# Mutational analysis of a nanobody designed against a YggU family protein

The target was a YggU family protein from Aspergillaceae.

Target sequence: MTTPPILRLIPAVSPKSRVASQLPRRYSLQITCNVKPNASNNREGIVNISADRVSVCVAAVPRNGEANAAASRIVAQAFKVPKSDVEVIRGLKSRDKILSIANLEIGSQSEADFIQQAHERLRKALI

Starting nanobody, numbered sequentially along the chain: EVQLVESGGGLVQPGGSLRLSCAASGRTSGILGMGWFRQAPGKGRELVASIYTDTGSTYYPDSVEGRFTISRDNAKRMVYLQMNSLRAEDTAVYYCAALALENPTTLETYWGQGTQVTVSS

This is the structural model for those sequences.
């Protein structure tokens, strides 16, 4: 059984210079999600983290990008990042989506530590 | 990569108990957590228990809370699922899963082949 990774940390596309590569690197974090629309407002949030996906319930209807915007907001809240940095990059019209958090700086953390922290943030955000 | 092999499935009467085992091998040092999932015919796969390597914290959905217990033996690289008070609706193929760091930028899921649990009078 082959599935996309639940979390994938992607460094910025190729450094433009050796000086730039010595500065803080920028990353995006891709999160494999299933988004269930039409939930009640008090049940909106991250409801399950399975081995292969993060399940998100949203109150929005599944049209006109409303479910996508709501899912992006919930993920942005969990990671304490601006909503504008979170977008659906795959599965715009599907419940099975990939969300991307852009413009991440991981500071002095290793990539492995950051991914572990990201998983922990999702776990702590469970409703 | 991680390889997972489940065992312990079988036929049991309602109210009975089973203990599932999962042996992990390969590159096990990067495992962040392990869990058990089940899939009944015609249904999606659902989580029934998980345990995290760093804290030993466990999680159970309401459907199995109080009846199922996950545990691990790190020395033997084993994870167990004790299933008590089994019901017909627990009938499913049960899968062991591991969340593991692969190429430190990716958190991957590894699955076993599954073991059948059938609860029937």
């Amino acid at each position: 059984m082959t599935t996309p990774p639940i979390l994938r940390l992607i460094p910025a596309v190729s450094p433009k210079s050796r000086v730039a590569s010595q500065l803080p690197r920028r990353y995006s974090l891709q999160i494999t999600c299933n988004v269930k629309p039409n939930a009640s407002n008090n049940r909106e949030g991250i409801v399950n983290i399975s081995a292969d996906r993060v399940s998100v319930c949203v109150a929005a209807v599944p049209r006109n990008g409303e479910a996508n915007a709501a899912a992006s907001r919930i993920v942005a809240q969990a990671f304490k990042v601006p909503k504008s940095d979170v977008e659906v990059i795959r599965g715009l019209k599907s419940r099975d989506k990939i969300l991307s958090i852009a413009n991440l700086e991981i500071g002095s953390q290793s990539e492995a530590d950051f991914i572990q922290q990201a998983h922990e943030r999702l776990r702590k955000a469970l409703i | 990569e991680v390889q997972l092999v489940e065992s312990g499935g079988g036929l049991v009467q309602p109210g009975g108990s089973l203990r599932l085992s999962c042996a992990a091998s390969g590159r096990t040092s990067g495992i962040l957590g392990m869990g058990w999932f089940r899939q009944a015919p015609g249904k999606g796969r659902e989580l029934v228990a998980s345990i995290y390597t760093d804290t030993g914290s466990t999680y159970y959905p309401d459907s199995v809370e109080g009846r199922f217990t996950i545990s691990r033996d790190n020395a033997k690289r084993m994870v167990y699922l004790q299933m008590n008070s089994l019901r017909a609706e627990d009938t499913a193929v049960y899968y062991c899963a591991a969340l593991a760091l692969e190429n430190p930028t990716t958190l991957e899921t590894y699955w076993g082949q599954g073991t059948q649990v059938t609860v029937s009078s």

All structures and effects on binding were computational predictions, not measurements.

## The binder's CDR loops

Trial 1 introduced Pro104Leu + Thr105Leu into CDR3 of the starting nanobody, which had no reliable placement on the target and thus no assignable contacts. With these mutations, the complex was predicted to be weaker. The more hydrophobic loop still had no defined position, leaving the cause unclear.

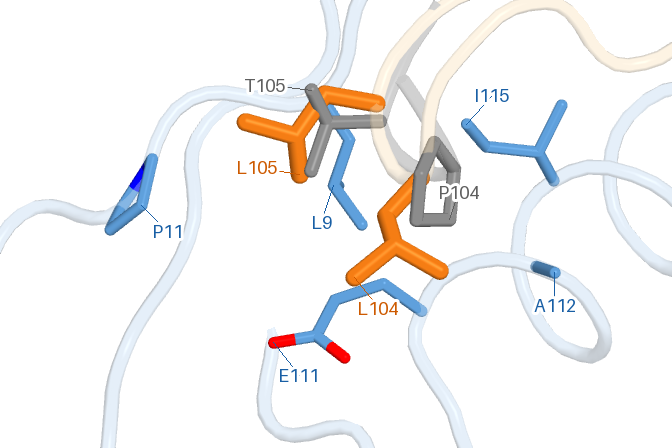
Pro104Leu + Thr105Leu near target Leu9, Glu111 and Ala112, with old side chains in gray, new ones in orange and target residues in blue. Throughout, dashed lines are the polar contacts of just the one model drawn; the text counts only contacts that most of the models share.

Trial 2 made Tyr52His + Leu99Tyr + Leu101Met at CDR2 and CDR3 positions that likewise had no known partners. The variant's affinity was estimated to be lower than that of the parent sequence, meaning the best design so far. Its placement remained uncertain.

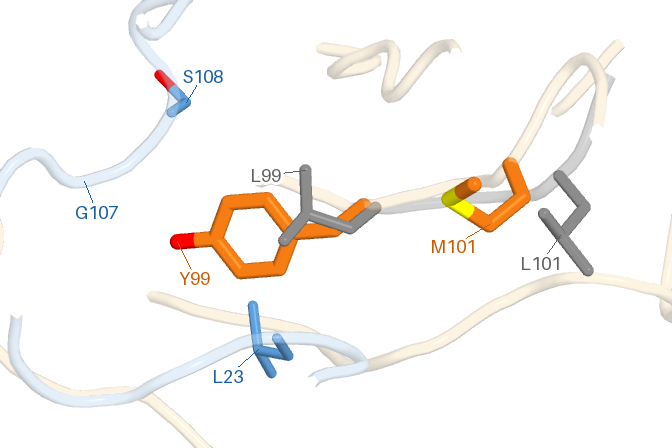
Leu99Tyr and Leu101Met near target Leu23, Gly107 and Ser108, with the parent superimposed on the variant's pose.

Trial 3 paired CDR2 and CDR3 mutations in Tyr52Asn + Thr106Val. The mutant was expected to bind less avidly than the parent sequence. No dependable contacts emerged to explain why.

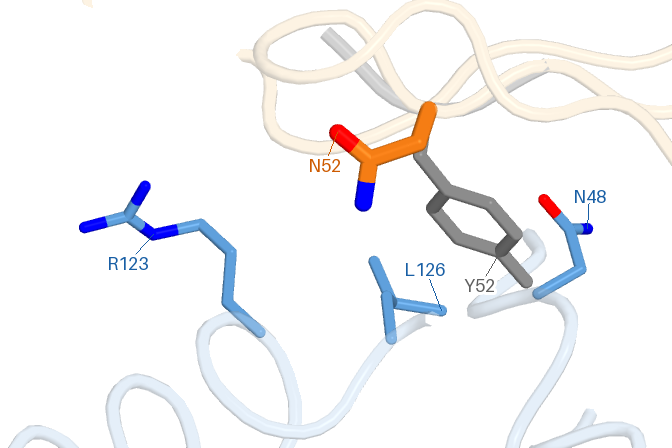
Tyr52Asn near target Asn48, Arg123 and Leu126, with the parent superimposed on the variant's pose.

Trial 4 changed the same positions with Tyr52Lys + Thr106Pro. This binder was predicted to hold the target less tightly than the parent sequence did. Adding a charge and restricting the backbone produced no settled binding mode, and the starting sequence was retained.

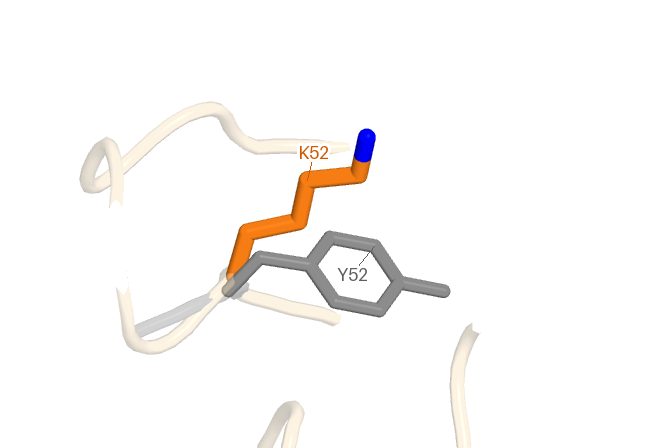
Tyr52Lys, with the parent superimposed on the variant's pose and no target residue near enough to draw.

Trial 5 introduced Gly33Val + Leu107Met, in CDR1 and CDR3, where no contacts had been established. The modelled complex became far tighter, and the variant became the parent sequence. The nanobody now had a defined position. Its Met107 formed backbone-to-backbone hydrogen bonds with target strand residues Ile6 and Leu7, and packed against target Leu7 and the helical Ile115, Gln116 and His119. Binder Val33 only grazed target Ile49, Ser50, Ala51 and His119. Flexible methionine may have fitted between strand and helix better than branched leucine, although neither mutation was tested alone.

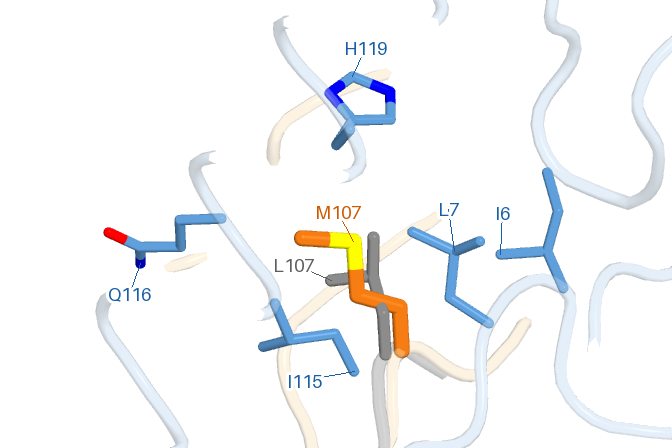
Leu107Met among target Ile6, Leu7, Ile115, Gln116 and His119.

## Contacts around target Asn48, Pro5 and Arg123

Trial 6 tested Tyr59His + Asn103Ser. In CDR2, Tyr59 had rested against target Asn48, while Asn103 in CDR3 had no consistent partner. Estimated affinity was far below that of the parent sequence, and the binder could no longer be placed reliably. Asn103 might have supported the loop's shape, but the contacts did not establish a cause.

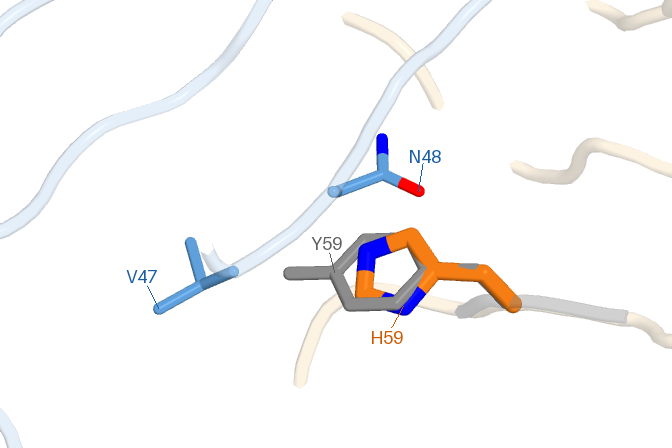
Tyr59His beside target Val47 and Asn48, with the variant superimposed on the parent's pose.

Trial 7 made Leu32Phe + Thr106Glu + Glu108Lys. Leu32 in CDR1 had touched target His119, and both CDR3 residues had touched target Pro5. The mutant was expected to bind far less avidly than the parent sequence. Its position became uncertain, so the loss could not be traced to the larger ring or either charge change.

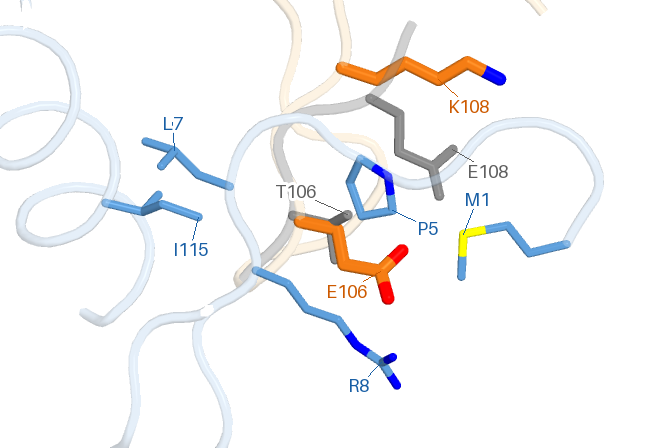
Thr106Glu and Glu108Lys near target Pro5, Leu7 and Arg8.

Trial 8 introduced Asp54Gly + Thr106Val. Asp54 in CDR2 had formed a salt bridge with target Arg123 while lying near the like-charged target Glu120, and binder Thr106 had contacted target Pro5. This binder was predicted to hold the target far more weakly than the parent sequence did. No clear binding mode remained. Losing the salt bridge may have cost more than relieving the repulsion gained, though the valine could also have contributed.

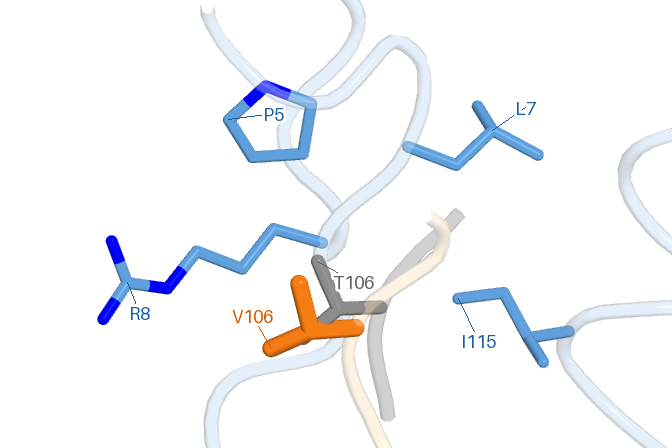
Thr106Val near target Pro5, Leu7, Arg8 and Ile115.

Trial 9 combined Leu32Phe + Tyr52Ile + Tyr59His. Binder Leu32 had packed against target His119, Tyr52 against target His119 and Arg123, and Tyr59 against target Asn48. The computed complex was tighter, and all three mutations were carried forward.

Phe32 reached target Gln116 as well as His119, Ile52 kept only the Arg123 contact, and His59 stayed against Asn48. Nearby, binder Val33 settled against target Ile49 and Ala51, binder Thr55 exchanged its hydrogen bond to target Arg123 for packing, and binder Asp54 was no longer near target Glu120. A larger residue at 32 with a smaller one at 52 may have seated the loops better along the helix. Phe32 and His59 had each appeared in a rejected variant, suggesting that the accompanying mutations mattered.

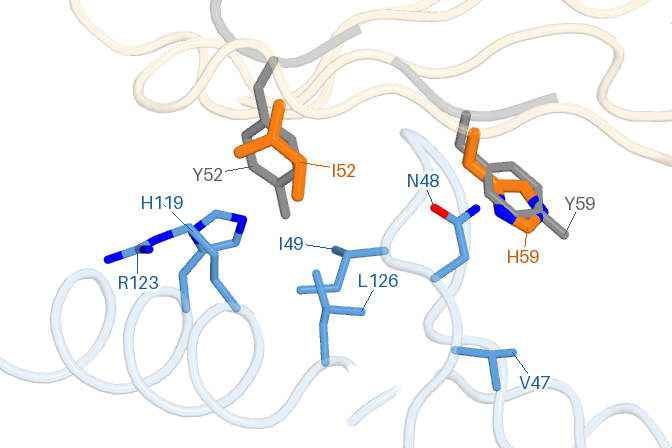
Tyr52Ile and Tyr59His near target Asn48, His119 and Arg123.

## CDR3 near target Ala51 and the N-terminal strand

Trial 10 tested Ile52Val + Thr109Ala. Binder Ile52 had leaned on target Arg123, while Thr109 had hydrogen-bonded to the backbone of target Ala51 and touched both Ala51 and Asp52. The variant's affinity was estimated to be far lower than that of the parent sequence, and its placement was unresolved. Valine offers less packing surface and alanine lacks a hydroxyl, so either truncation could have been responsible.

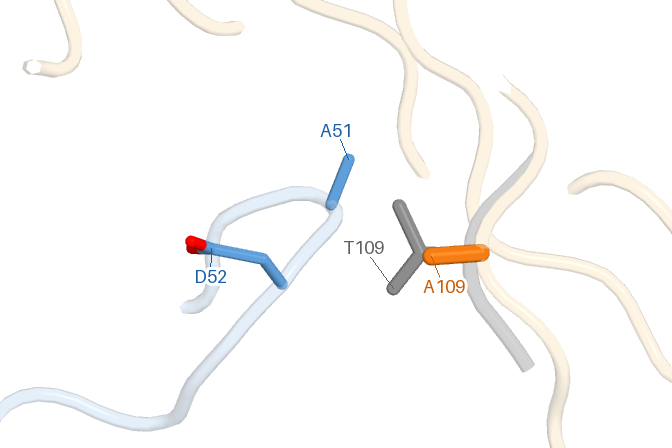
Thr109Ala beside target Ala51 and Asp52, with the variant superimposed on the parent's pose.

Trial 11 made Thr106Glu + Glu108Lys at two positions that had packed against target Pro5. The mutant was expected to bind more avidly than the parent sequence, which it replaced. Glu106 kept the Pro5 contact and added packing and a salt bridge with target Arg8, whereas Lys108 only brushed target Pro5 and Ile6. The new charge pair was a plausible source of the gain, although the mutations were not separated. The same pair had fared poorly in trial 7, which lacked only Tyr52Ile and Tyr59His, so its value appeared to depend on CDR2.

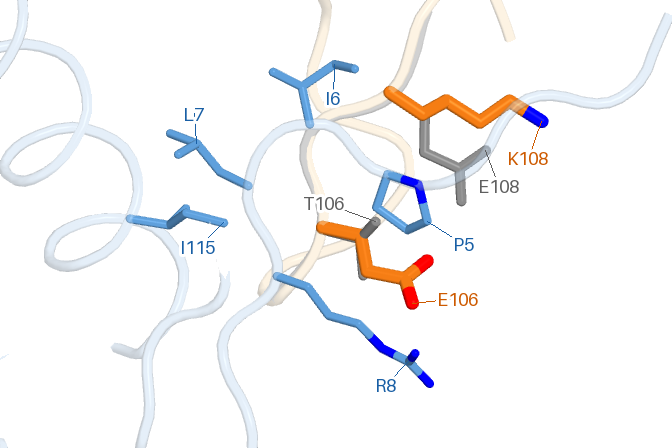
Thr106Glu + Glu108Lys near target Pro5, Ile6 and Arg8.

Trial 12 introduced Ala98Pro + Leu99Ile early in CDR3. Ala98 had made glancing contact with target Ala51, and Leu99 had packed against target Ile6 and Ala51. This binder was predicted to bind far less avidly than the parent sequence and had no dependable placement. Proline followed by a β-branched residue may have distorted the base of the loop.

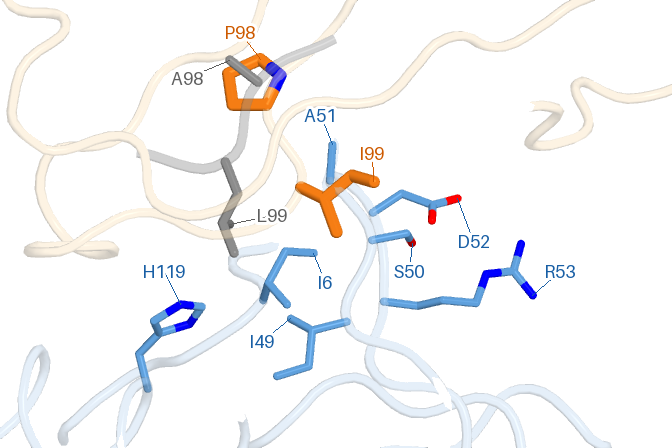
Ala98Pro + Leu99Ile near target Ile6 and Ala51, with the variant superimposed on the parent's pose.

## Contacts around target Leu9 and Ile49

Trial 13 tested Ser50Gly + Thr105Ile + Thr109Ile. Binder Ser50 and Thr109 had hydrogen-bonded to the target backbone at Ile49 and Ala51, respectively. Binder Thr105 had paired its backbone with target Leu9 and packed against target Leu9 and Glu111. With these mutations, the modelled complex was far weaker and its geometry uncertain. Each removed a hydroxyl, and losing those that bonded to the target backbone probably contributed.

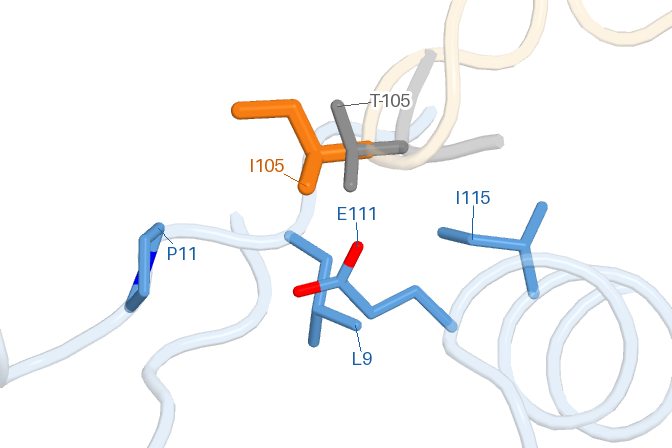
Thr105Ile near target Leu9, Pro11, Glu111 and Ile115.

Trial 14 made Asp54Gly + Thr55Arg + Thr105Ser. Both CDR2 residues had touched target Arg123, with Asp54 forming the salt bridge, and Thr105 had contacted target Leu9 and Glu111. Estimated affinity fell far below that of the parent sequence.

Gly54 had no stable partner, and Arg55 lay against the similarly positive target Arg123. Ser105 kept its backbone bond and packing with target Leu9 but lost Glu111. Binder Ser50 also lost its bond to target Ile49, and Leu101 its contact with target Gln116. Replacing attraction with repulsion at Arg123 was a likely cause, though the smaller residue at 105 may have shared responsibility.

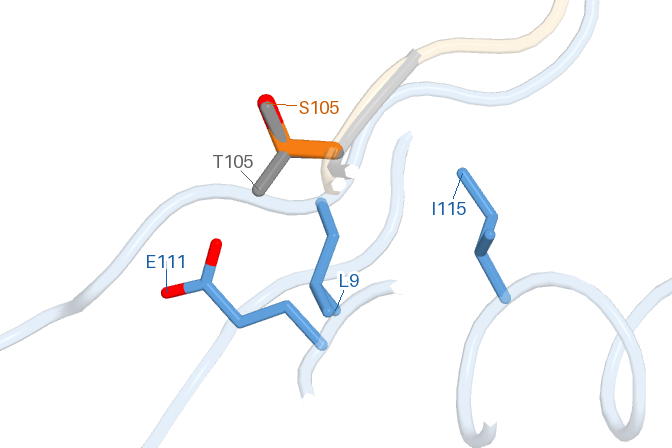
Thr105Ser near target Leu9, Glu111 and Ile115.

Trial 15 introduced Phe32Leu + Val33Leu + Thr109Asn. Binder Phe32 had covered target Gln116 and His119, Val33 had lain along target Ile49 to Ala51, and Thr109 had bonded to target Ala51. The mutant was expected to bind much less avidly than the parent sequence and could not be positioned with confidence. Leucine may have crowded position 33, or asparagine may have missed threonine's hydrogen-bond geometry, in addition to the loss of the aromatic ring.

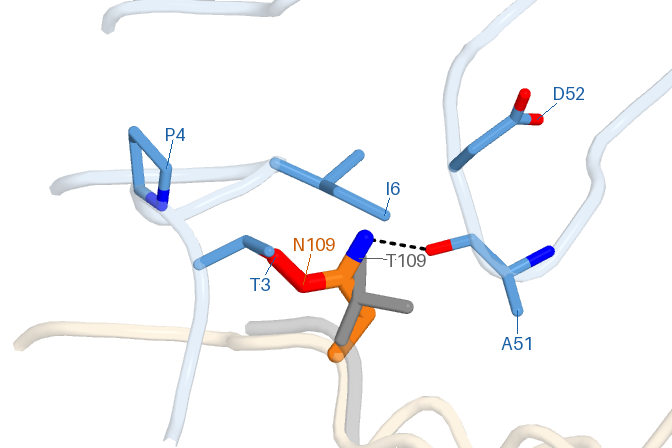
Thr109Asn near target Ile6, Ala51 and Asp52.

## CDR3 along the target helix

Trial 16 tested Val33Thr + Thr55Asp + Met107Glu. Binder Val33 had contacted target Ile49 to Ala51, Thr55 had touched target Arg123, and Met107 had sat between target Leu7 and the helix. This binder was predicted to hold the target far less tightly than the parent sequence did, and no defined arrangement survived. Burying a carboxylate beside target Leu7 and Ile115 was probably costly, although its effect was not isolated.

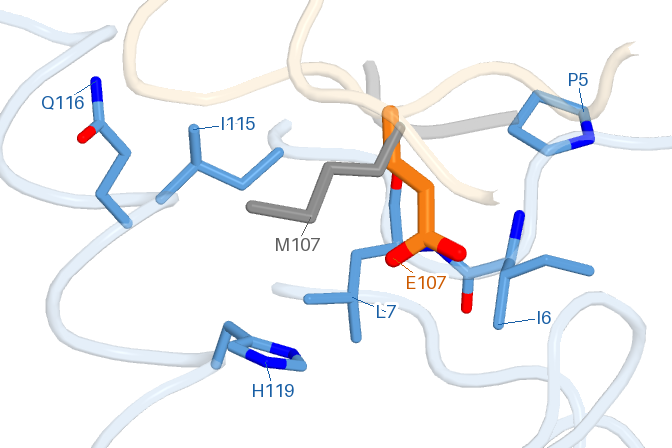
Met107Glu among target Leu7, Ile115, Gln116 and His119, with the variant superimposed on the parent's pose.

Trial 17 made Pro104Ile + Thr105Ser. Binder Pro104 had packed against target Ala112 and shared a backbone hydrogen bond with it, while Thr105 had touched target Leu9 and Glu111. The computed complex was far weaker. Both positions kept their backbone bonds, Ile104 added contact with target Glu111, and binder Lys108 gained packing against target Pro5. As in trial 14, however, Ser105 lost target Glu111 and binder Ser50 lost its bond to target Ile49. The recurrence suggested a role for threonine's methyl group, though proline's rigidity may also have mattered.

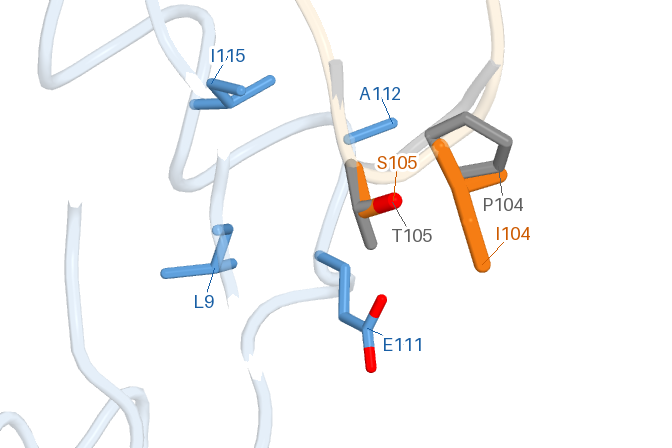
Pro104Ile + Thr105Ser near target Leu9, Glu111, Ala112 and Ile115.

Trial 18 introduced Ile52Thr + Leu101Tyr + Pro104Ser, replacing residues that had packed against target Arg123, Gln116 and Ala112, respectively. The variant's affinity was estimated to be far lower than that of the parent sequence, with no trustworthy placement. Altered packing or a looser CDR3 could have explained the loss.

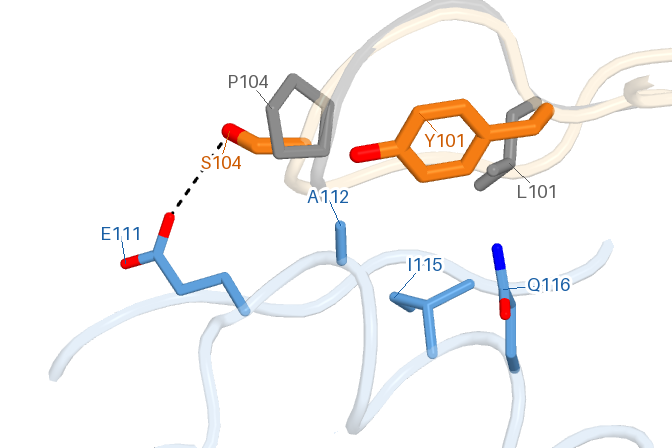
Leu101Tyr and Pro104Ser near target Glu111, Ala112, Ile115 and Gln116.

## The interface as a whole

The best design came from trial 11 and carried Leu32Phe + Gly33Val + Tyr52Ile + Tyr59His + Thr106Glu + Leu107Met + Glu108Lys. It was predicted to bind far better than the starting nanobody, through a confidently modelled interface.

Final sequence: EVQLVESGGGLVQPGGSLRLSCAASGRTSGIFVMGWFRQAPGKGRELVASIITDTGSTHYPDSVEGRFTISRDNAKRMVYLQMNSLRAEDTAVYYCAALALENPTEMKTYWGQGTQVTVSS

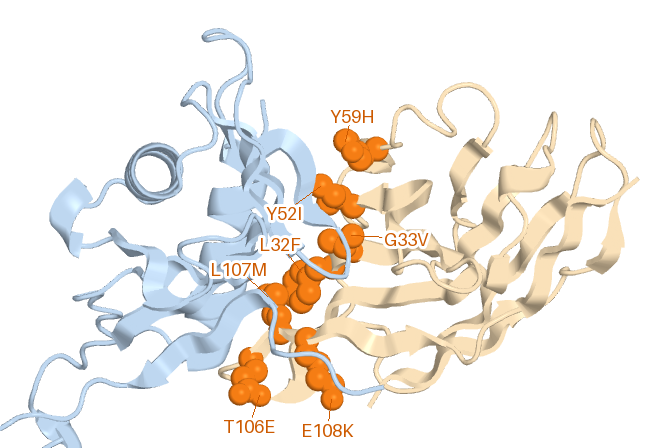
The final complex, with the target in pale blue, the binder in pale orange and side chains that differ from the start as orange spheres.

The predictions favored a CDR3 whose backbone bonded to target Ile6, Leu7, Leu9 and Ala112, with a flexible, nonpolar methionine at 107 between strand and helix. Around it, they favored rigid Pro104, β-branched Thr105, an acidic residue at 106 facing target Arg8, and leucines at 99 and 101. Small hydroxyl-bearing residues at binder positions 50 and 109 engaged the target backbone at Ile49 and Ala51, while framework Phe37, Leu47 and Trp111 packed along target Ser50 to Asp52.

In CDR1 and CDR2, the preferred combination placed an aromatic residue at 32 against the helix, compact valine at 33, histidine at 59 by target Asn48, and Ile52, Asp54 and Thr55 around target Arg123. The predictions disfavored combinations that put a charge at 107, turned the patch facing Arg123 positive, removed the hydroxyls at 50 or 109, or replaced Pro104 or Thr105. Because every trial changed several residues, these preferences applied to sets of side chains, and mutations rejected in one background could be favored in another.